# Shaping a nanobody against a polyhydroxyalkanoic acid synthase

The target is a polyhydroxyalkanoic acid synthase from Ignavibacteriota, possibly a single domain of it. Its site is mostly helical and largely hydrophobic, with a few polar side chains.

Target sequence: MSRIKKQFQTKYKADELKNWVSAELLPNPMLSQAINQAAWNGYDLFLDTKIGKGNIIIRDYLVDIDFELNFIGSMASKTIEDTLDQEFKKLESKK

Starting nanobody: QVQLVESGGGLVQAGGSLRLSCAASGSITFVILEGWYRQAPGKQRELVAAIIFGTAIYYADSVKGRFTLSRDNAKNTVYLQMNSLKPEDTAVYYCNVLGRDTYWGQGTQVTVSS

Modelled complex:
Amino acid sequence: MSRIKKQFQTKYKADELKNWVSAELLPNPMLSQAINQAAWNGYDLFLDTKIGKGNIIIRDYLVDIDFELNFIGSMASKTIEDTLDQEFKKLESKK
Amino acid sequence: QVQLVESGGGLVQAGGSLRLSCAASGSITFVILEGWYRQAPGKQRELVAAIIFGTAIYYADSVKGRFTLSRDNAKNTVYLQMNSLKPEDTAVYYCNVLGRDTYWGQGTQVTVSS
């Protein structure tokens, strides 16, 4: 099984990041249509999906992603990582 | 509602070739995986070949170099070209699409005689 562990430093505070995760990141088709369960506990998001499960932890200026891919997800781990990198690049390019 | 229809199975001599087809009767707008599983008598169903997120292609080690997965978008059809067939390839082959929902074909028998 593959594991995605990535930290993204950002210029945004936690409330802004939580809104962005809900409004922009999760709606990405790679994620949204694969989600079995999503559960917030404050700024901690648990995701159970068709390709794996894990957590997105939000703090001021930081998003920490720790996701364990199942067999299917592991076969496309590079595609998943590239999608995450692209979304955070979009976030940081906002004015 | 989408139906997957498999075809192309049958009896073939070892060393021979078969081409399996899986045609979808409707549009599936989100696809995580599309490909082929197989199940031999007394064995667990195993993934043989798949396209993941439309970009990554997986082959089981036992079929690498002999089987080729391809897709014809115009016909909404996935093909499995099976070359250099061995008796060990004998199984029921199932087309599968995993998306928001999971779709399975009813299976097509492939029998490889020595």
């Amino acid at each position: 099984m593959s594991r995605i562990k990535k930290q993204f430093q950002t210029k945004y505070k936690a409330d802004e990041l939580k809104n962005w995760v809900s409004a922009e990141l999760l709606p990405n088709p790679m994620l949204s249509q694969a989600i079995n369960q999503a559960a917030w506990n404050g700024y901690d998001l648990f995701l159970d999906t068709k390709i794996g499960k894990g957590n997105i932890i939000i703090r001021d200026y930081l998003v920490d992603i720790d996701f364990e891919l199942n067999f299917i997800g592991s076969m496309a781990s590079k595609t998943i990582e590239d999608t995450l990198d692209q979304e955070f690049k979009k976030l940081e390019s906002k004015k | 509602q989408v139906q997957l229809v498999e075809s192309g199975g049958g009896l073939v001599q070892a060393g021979g070739s078969l081409r399996l087809s899986c045609a979808a009767s409707g549009s599936i707008t989100f696809v995580i995986l599309e490909g082929w599983y197989r199940q031999a008598p007394g064995k667990q169903r195993e993934l043989v070949a798949a396209i993941i997120f439309g970009t990554a292609i997986y082959y089981a080690d036992s079929v690498k170099g002999r089987f080729t997965l391809s897709r014809d978008n115009a016909k909404n059809t996935v093909y499995l070209q099976m070359n250099s067939l061995k008796p060990e390839d004998t199984a029921v082959y199932y087309c599968n699409v995993l998306g928001r929902d999971t779709y399975w074909g009813q299976g097509t028998q492939v029998t490889v005689s020595s």

Nothing here rests on binding measurements: every structure and outcome is a prediction. Numbering is sequential along each chain, with no antibody scheme.

Initially, CDR1 sets Phe30 against target Pro29 and Gln33, Ile32 against target Ala34 and Lys50, and Leu33 against target Ile72. In CDR2, Ile52 meets target Met75 and Ala76, Phe53 meets target Met30, Ile51 and Ala76, and Tyr58 meets target Phe71 and Met75. Framework Leu47 also touches that Met75.

All mutations are in the nanobody. Each mutant is built on and compared with the template, the best design so far.

## Mutant 1

Problem: What do Phe30Met, Ile32Tyr and Thr55Tyr do?

Solution: The mutant ranks far worse. Phe30 and Ile32 lose their original side chains at the CDR1 interface, while Thr55, which only grazes target Thr79, becomes bulky. Crowding is plausible, but the mutant cannot be placed reliably, so its contacts are unknown.

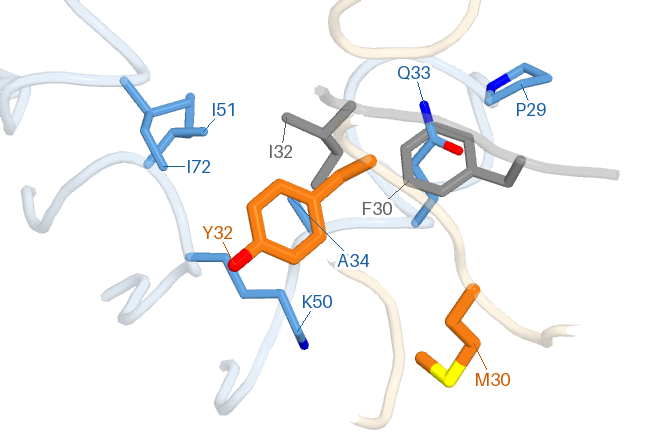
Ile32Tyr and Phe30Met near target Pro29, Gln33, Ala34 and Lys50, with old side chains gray, new ones orange and target residues blue. Here and below, any dashes link polar atoms that lie close in one sampled model; the description keeps to bonds found in a majority of the models.

## Mutant 2

Problem: How does Ile32Thr with Ile52Thr fare?

Solution: This pair is predicted to diminish binding sharply, and no dependable complex emerges. Threonine keeps isoleucine's branching but is shorter and polar, probably a poor match for target Ala34 at one position and target Met75 and Ala76 at the other.

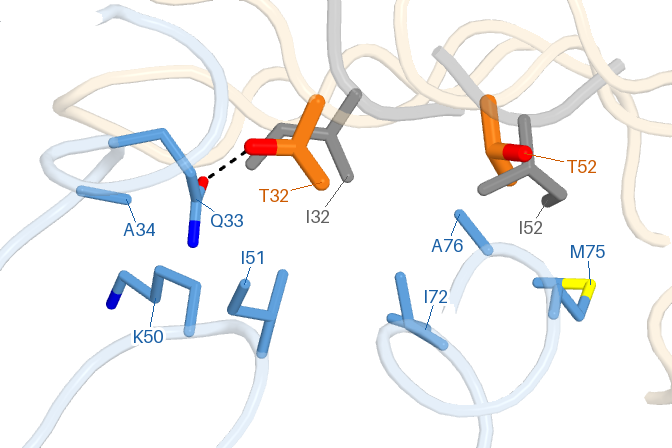
Ile32Thr and Ile52Thr beside target Ala34, Lys50, Met75 and Ala76.

## Mutant 3

Problem: What follows from Ile32Gln and Ile52Val?

Solution: It ranks much worse, with an uncertain binding mode. Valine keeps position 52 hydrophobic, whereas glutamine brings a polar amide to the contact with target Ala34 and Lys50. Each mutant so far replaces Ile32, making that loss a suspect, though never an isolated one.

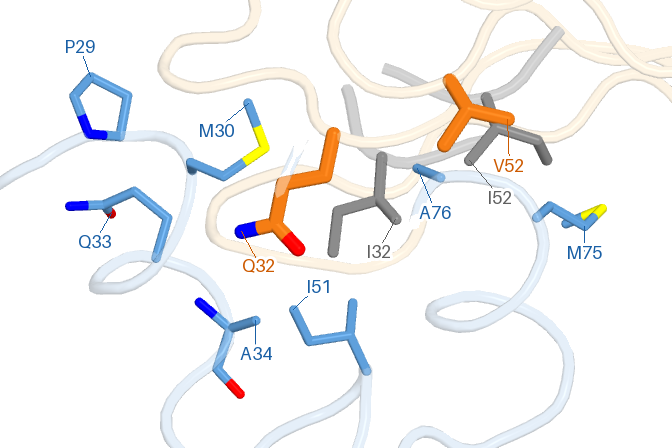
Ile32Gln and Ile52Val near target Gln33, Ala34, Met75 and Ala76.

## Mutant 4

Problem: How do Phe53Thr, Gly99Pro and Arg100Tyr compare with the template?

Solution: They rank worse, and the nanobody's placement is unresolved. Threonine likely cannot cover target Met30, Ile51 and Ala76 as the ring does. In CDR3, Gly99 and Arg100 only brush target Lys50, but proline could distort the loop.

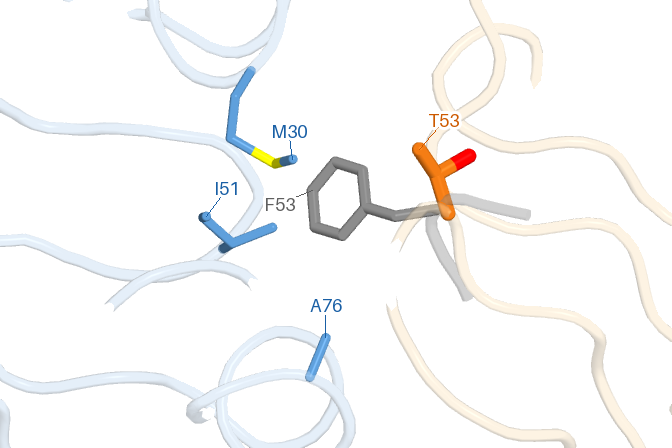
Phe53Thr, overlaid on the template's pose, with target Met30, Ile51 and Ala76.

## Mutant 5

Problem: What is the effect of Ile52Thr with Arg100Leu?

Solution: Predicted binding diminishes, with no trustworthy model of the contacts. A hydroxyl again replaces hydrocarbon at the position facing target Met75 and Ala76, and CDR3 loses a positive charge near target Gln33. Either could be responsible.

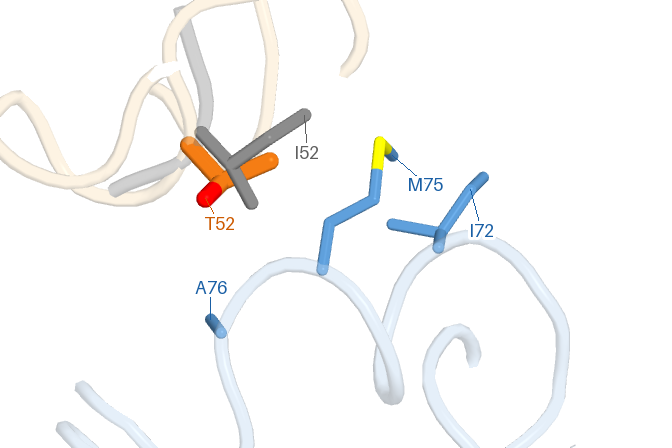
Ile52Thr beside target Ile72, Met75 and Ala76.

## Mutant 6

Problem: What do Phe30Tyr and Gly99Ser do?

Solution: The mutant ranks better and becomes the template. Tyr30 keeps the ring against target Pro29 and Gln33 and adds a backbone hydrogen bond to the latter. Ser99 makes only light contact, but its neighbors engage: Leu98 with target Lys50, and Arg100 with target Gln33. Serine, less flexible than glycine, may steady CDR3.

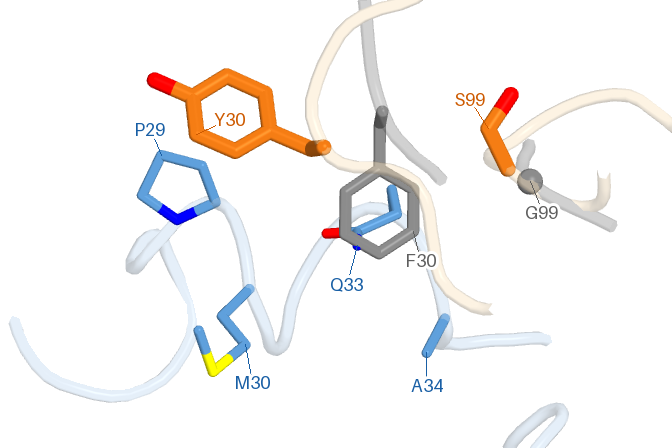
Phe30Tyr and Gly99Ser near target Pro29, Met30, Gln33 and Ala34.

## Mutant 7

Problem: How does Ala56Thr with Thr102Asp fare?

Solution: The pair is predicted to boost binding, and both mutations carry forward. In CDR2, Ala56 rests on target Ala76, whereas Thr56 only skims target Met75, Ala76 and Thr79. Position 102 has no lasting contact either way. Arg100 gains a hydrogen bond to target Ser32, but the mutated residues' own contacts do not explain the gain.

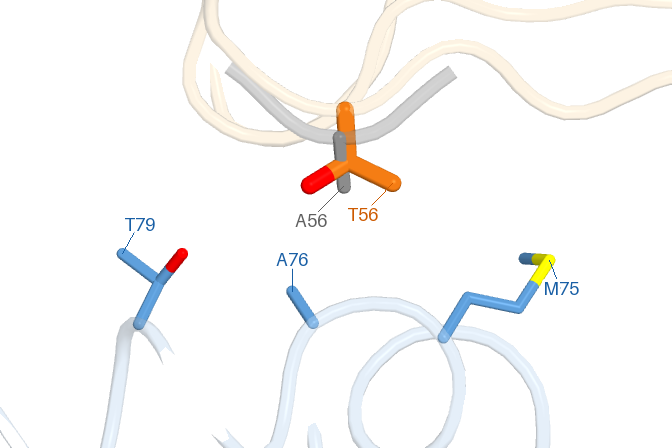
Ala56Thr beside target Met75, Ala76 and Thr79.

## Mutant 8

Problem: What follows from Thr56Tyr and Arg100Leu?

Solution: The result ranks far worse and cannot be positioned with confidence. Leucine cannot reproduce the arginine side chain's hydrogen bonding near target Ser32, and tyrosine may be too large so close to the helix bearing target Ala76.

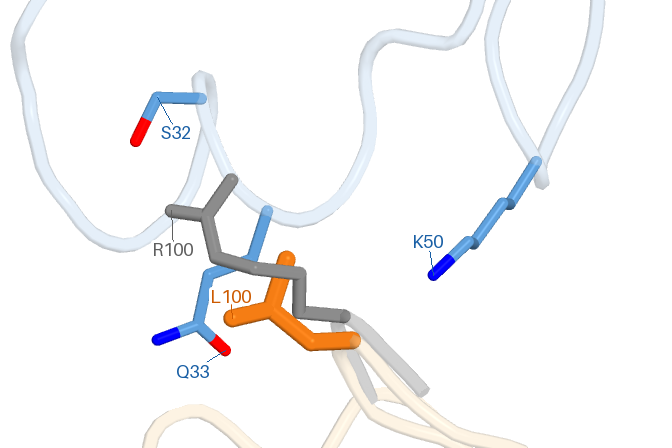
Arg100Leu near target Ser32, Gln33 and Lys50.

## Mutant 9

Problem: What is the effect of Phe53Leu, Tyr58Asn and Ser99Pro?

Solution: Predicted binding diminishes greatly, and the docking is uncertain. The mutant gives up the ring at 53, now lying on target Ile51, Ala76 and Ile80, and the ring at 58, on target Phe71 and Met75. Leucine at least stays hydrophobic, so polar Asn58 and loop-constraining Pro99 seem likelier causes.

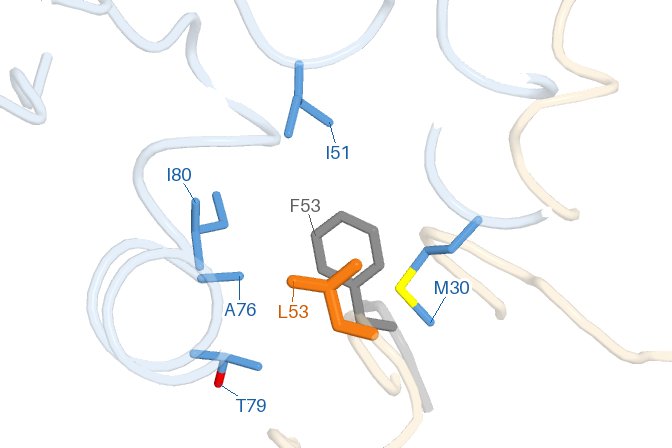
Phe53Leu among target Met30, Ile51, Ala76 and Ile80.

## Mutant 10

Problem: How do Tyr30Asn, Phe53Met and Leu98Met compare with the template?

Solution: They rank far worse. Asn30 still touches target Gln33 but loses tyrosine's backbone hydrogen bond to it and its cover of target Pro29 and Met30. Met53 trades target Ile51 for target Met30, and Met98 adds target Ile72. Val31 and Thr55 gain hydrogen bonds to target Gln33 and Thr79, respectively, while Arg100 lets go of target Ser32 and Gln33. The losses at 30 and 100 may outweigh these gains.

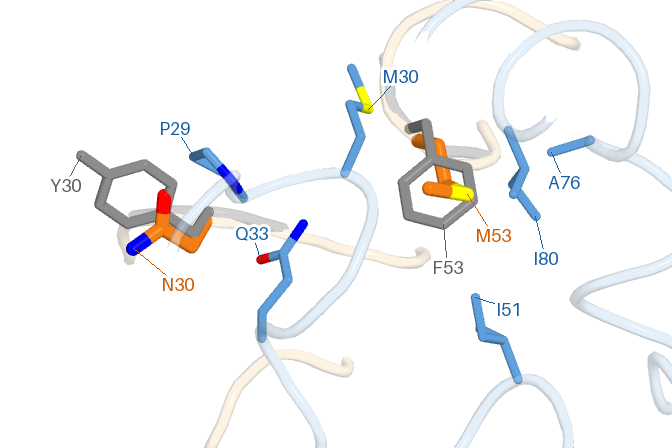
Phe53Met and Tyr30Asn near target Pro29, Met30, Gln33, Ala76 and Ile80.

## Mutant 11

Problem: What do Val31Ala, Phe53Leu and Thr55Arg do?

Solution: This combination ranks better and is the new template. Arg55 lies against target Thr79, which Thr55 only grazes, and Thr56 now hydrogen-bonds to that threonine and settles on target Ala76. Meanwhile Leu53 retains only target Ile80, Ala31 gives up a faint contact with target Gln33, and Tyr58 leaves target Phe71. A closer fit around target Thr79 plausibly pays for these losses.

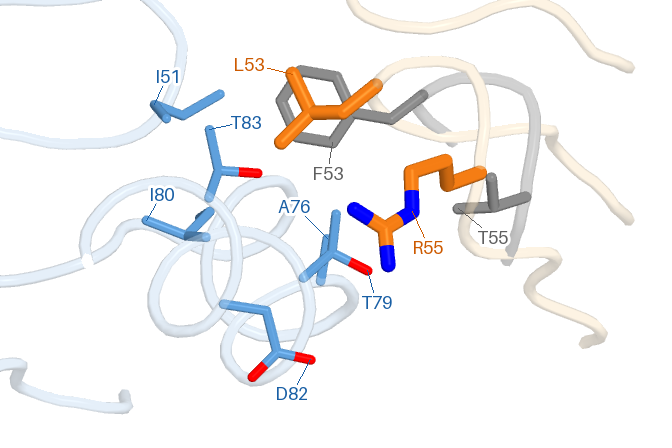
Phe53Leu and Thr55Arg beside target Ile51, Ala76, Thr79 and Ile80.

## Mutant 12

Problem: How does the combination of Tyr30Thr, Leu53Val and Tyr58Leu fare?

Solution: It is predicted to diminish binding severely, leaving no credible arrangement. Each side chain shrinks, probably uncovering hydrophobic surface: target Pro29 and Met30 under position 30, target Ile80 under 53, and target Met75 under 58.

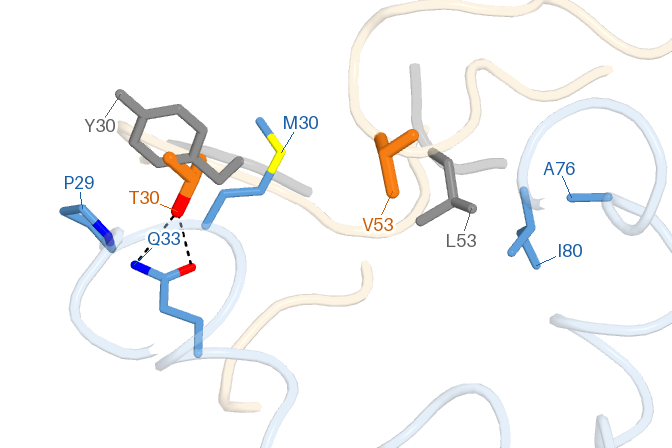
Tyr30Thr and Leu53Val near target Pro29, Met30, Gln33 and Ile80.

## Mutant 13

Problem: What follows from Tyr30Phe and Ser99Gly?

Solution: Restoring these starting residues ranks worse. Both positions keep the same partners, and Leu53 even gains target Met30 and Ala76, but Arg100 slips off target Gln33. This mirrors mutant 6 and fits the idea that serine helps position CDR3.

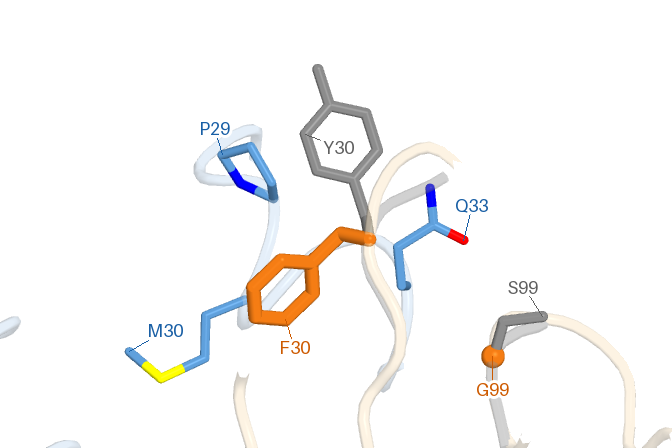
Tyr30Phe and Ser99Gly beside target Pro29, Met30 and Gln33.

## Mutant 14

Problem: What is the effect of Thr29Ala with Thr56Ser?

Solution: The ranking is about level, so the template stays. In CDR1, Ala29 loses threonine's side-chain hydrogen bond to target Gln33 but keeps the backbone one. Ser56 preserves the contact with target Ala76, now also reached by Leu53, and the hydrogen bond to target Thr79. Threonine's methyl at 56 appears dispensable.

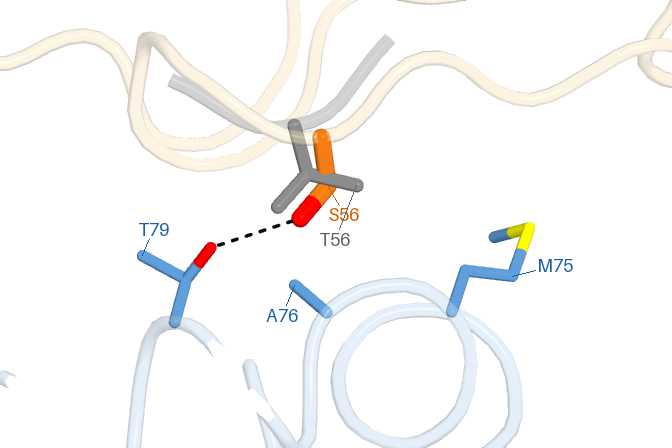
Thr56Ser beside target Met75, Ala76 and Thr79.

## Mutant 15

Problem: How do Tyr30Phe, Ile52Val and Arg100Lys compare with the template?

Solution: They rank better, and all enter the template. Phe30 and Val52 keep their predecessors' partners. Lys100 exchanges arginine's hydrogen bonds to target Ser32 and packing on target Gln33 for a main-chain hydrogen bond with that glutamine's backbone. Thr29 nestles against target Gln33 and Leu53 reaches target Met30 and Ala76, while Ile32 leaves target Lys50. No mutation earns sole credit, but Phe30 and Val52 are evidently tolerated, pointing suspicion toward Gly99 in mutant 13 and Gln32 in mutant 3.

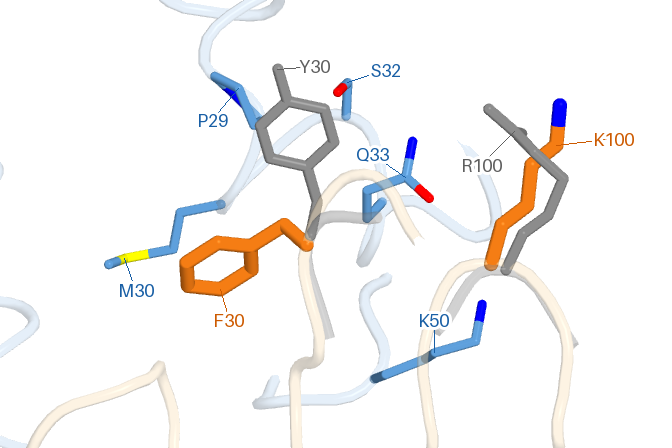
Tyr30Phe and Arg100Lys near target Pro29, Met30, Ser32, Gln33 and Lys50.

## Mutant 16

Problem: What do Leu98Phe and Lys100Val do?

Solution: The mutant ranks far worse. Phe98 keeps target Lys50 and adds target Ile72, and Ile32 regains that lysine. However, Val100 touches target Gln33 without the backbone hydrogen bond, and Thr29 and Ile32 no longer press against that glutamine. The ring or the branched valine may shift the loops away from it.

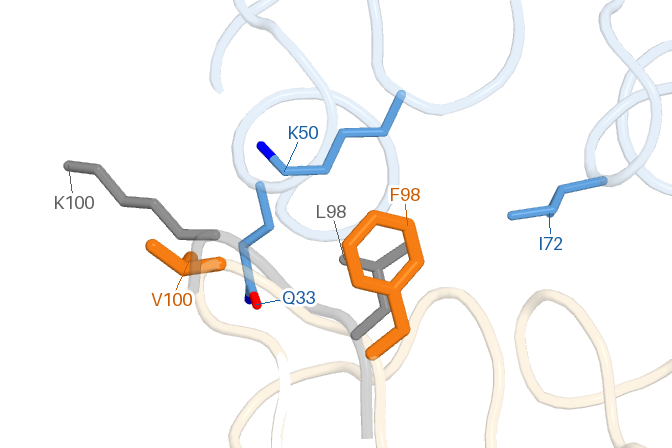
Leu98Phe and Lys100Val beside target Gln33, Lys50 and Ile72.

## What this target wants

The best design is mutant 15, which ranks far better than the start and has a confidently modelled interface. It carries Val31Ala, Ile52Val, Phe53Leu, Thr55Arg, Ala56Thr, Gly99Ser, Arg100Lys and Thr102Asp.

Final nanobody: QVQLVESGGGLVQAGGSLRLSCAASGSITFAILEGWYRQAPGKQRELVAAIVLGRTIYYADSVKGRFTLSRDNAKNTVYLQMNSLKPEDTAVYYCNVLSKDDYWGQGTQVTVSS

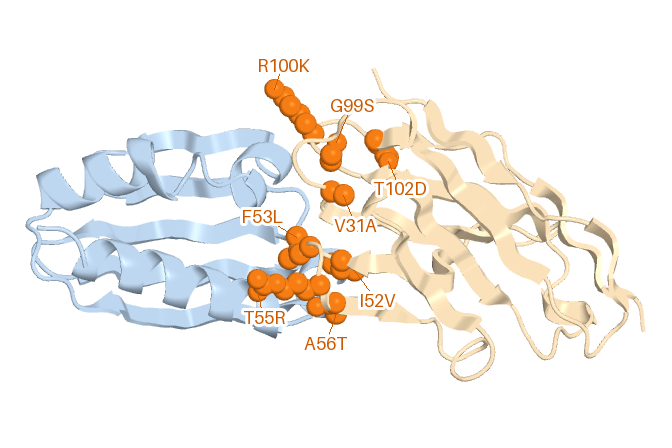
The final complex, with the target pale blue, the nanobody pale orange and side chains differing from the start as orange spheres.

In CDR1, the predictions favor phenylalanine or tyrosine at 30, over target Pro29, Met30 and Gln33, and isoleucine at 32, against target Gln33 and Ala34. Leu33 and framework Leu47 add hydrophobic contacts, though neither is varied.

In CDR2, they favor isoleucine or valine at 52 and tyrosine at 58, both on target Met75, with leucine or phenylalanine at 53 toward target Ala76 and Ile80. Around target Thr79, arginine fits at 55 and a small hydroxyl-bearing residue at 56.

In CDR3, they favor leucine at 98 against target Lys50, serine at 99, and lysine or arginine at 100 near target Gln33.

Because mutations come in groups, the cautions are inferences: avoid losing the rings at 30 and 58, polar residues at 32, 52 and 53, tyrosine at 55 or 56, larger or longer side chains at 98, proline at 99, and hydrophobic replacements at 100.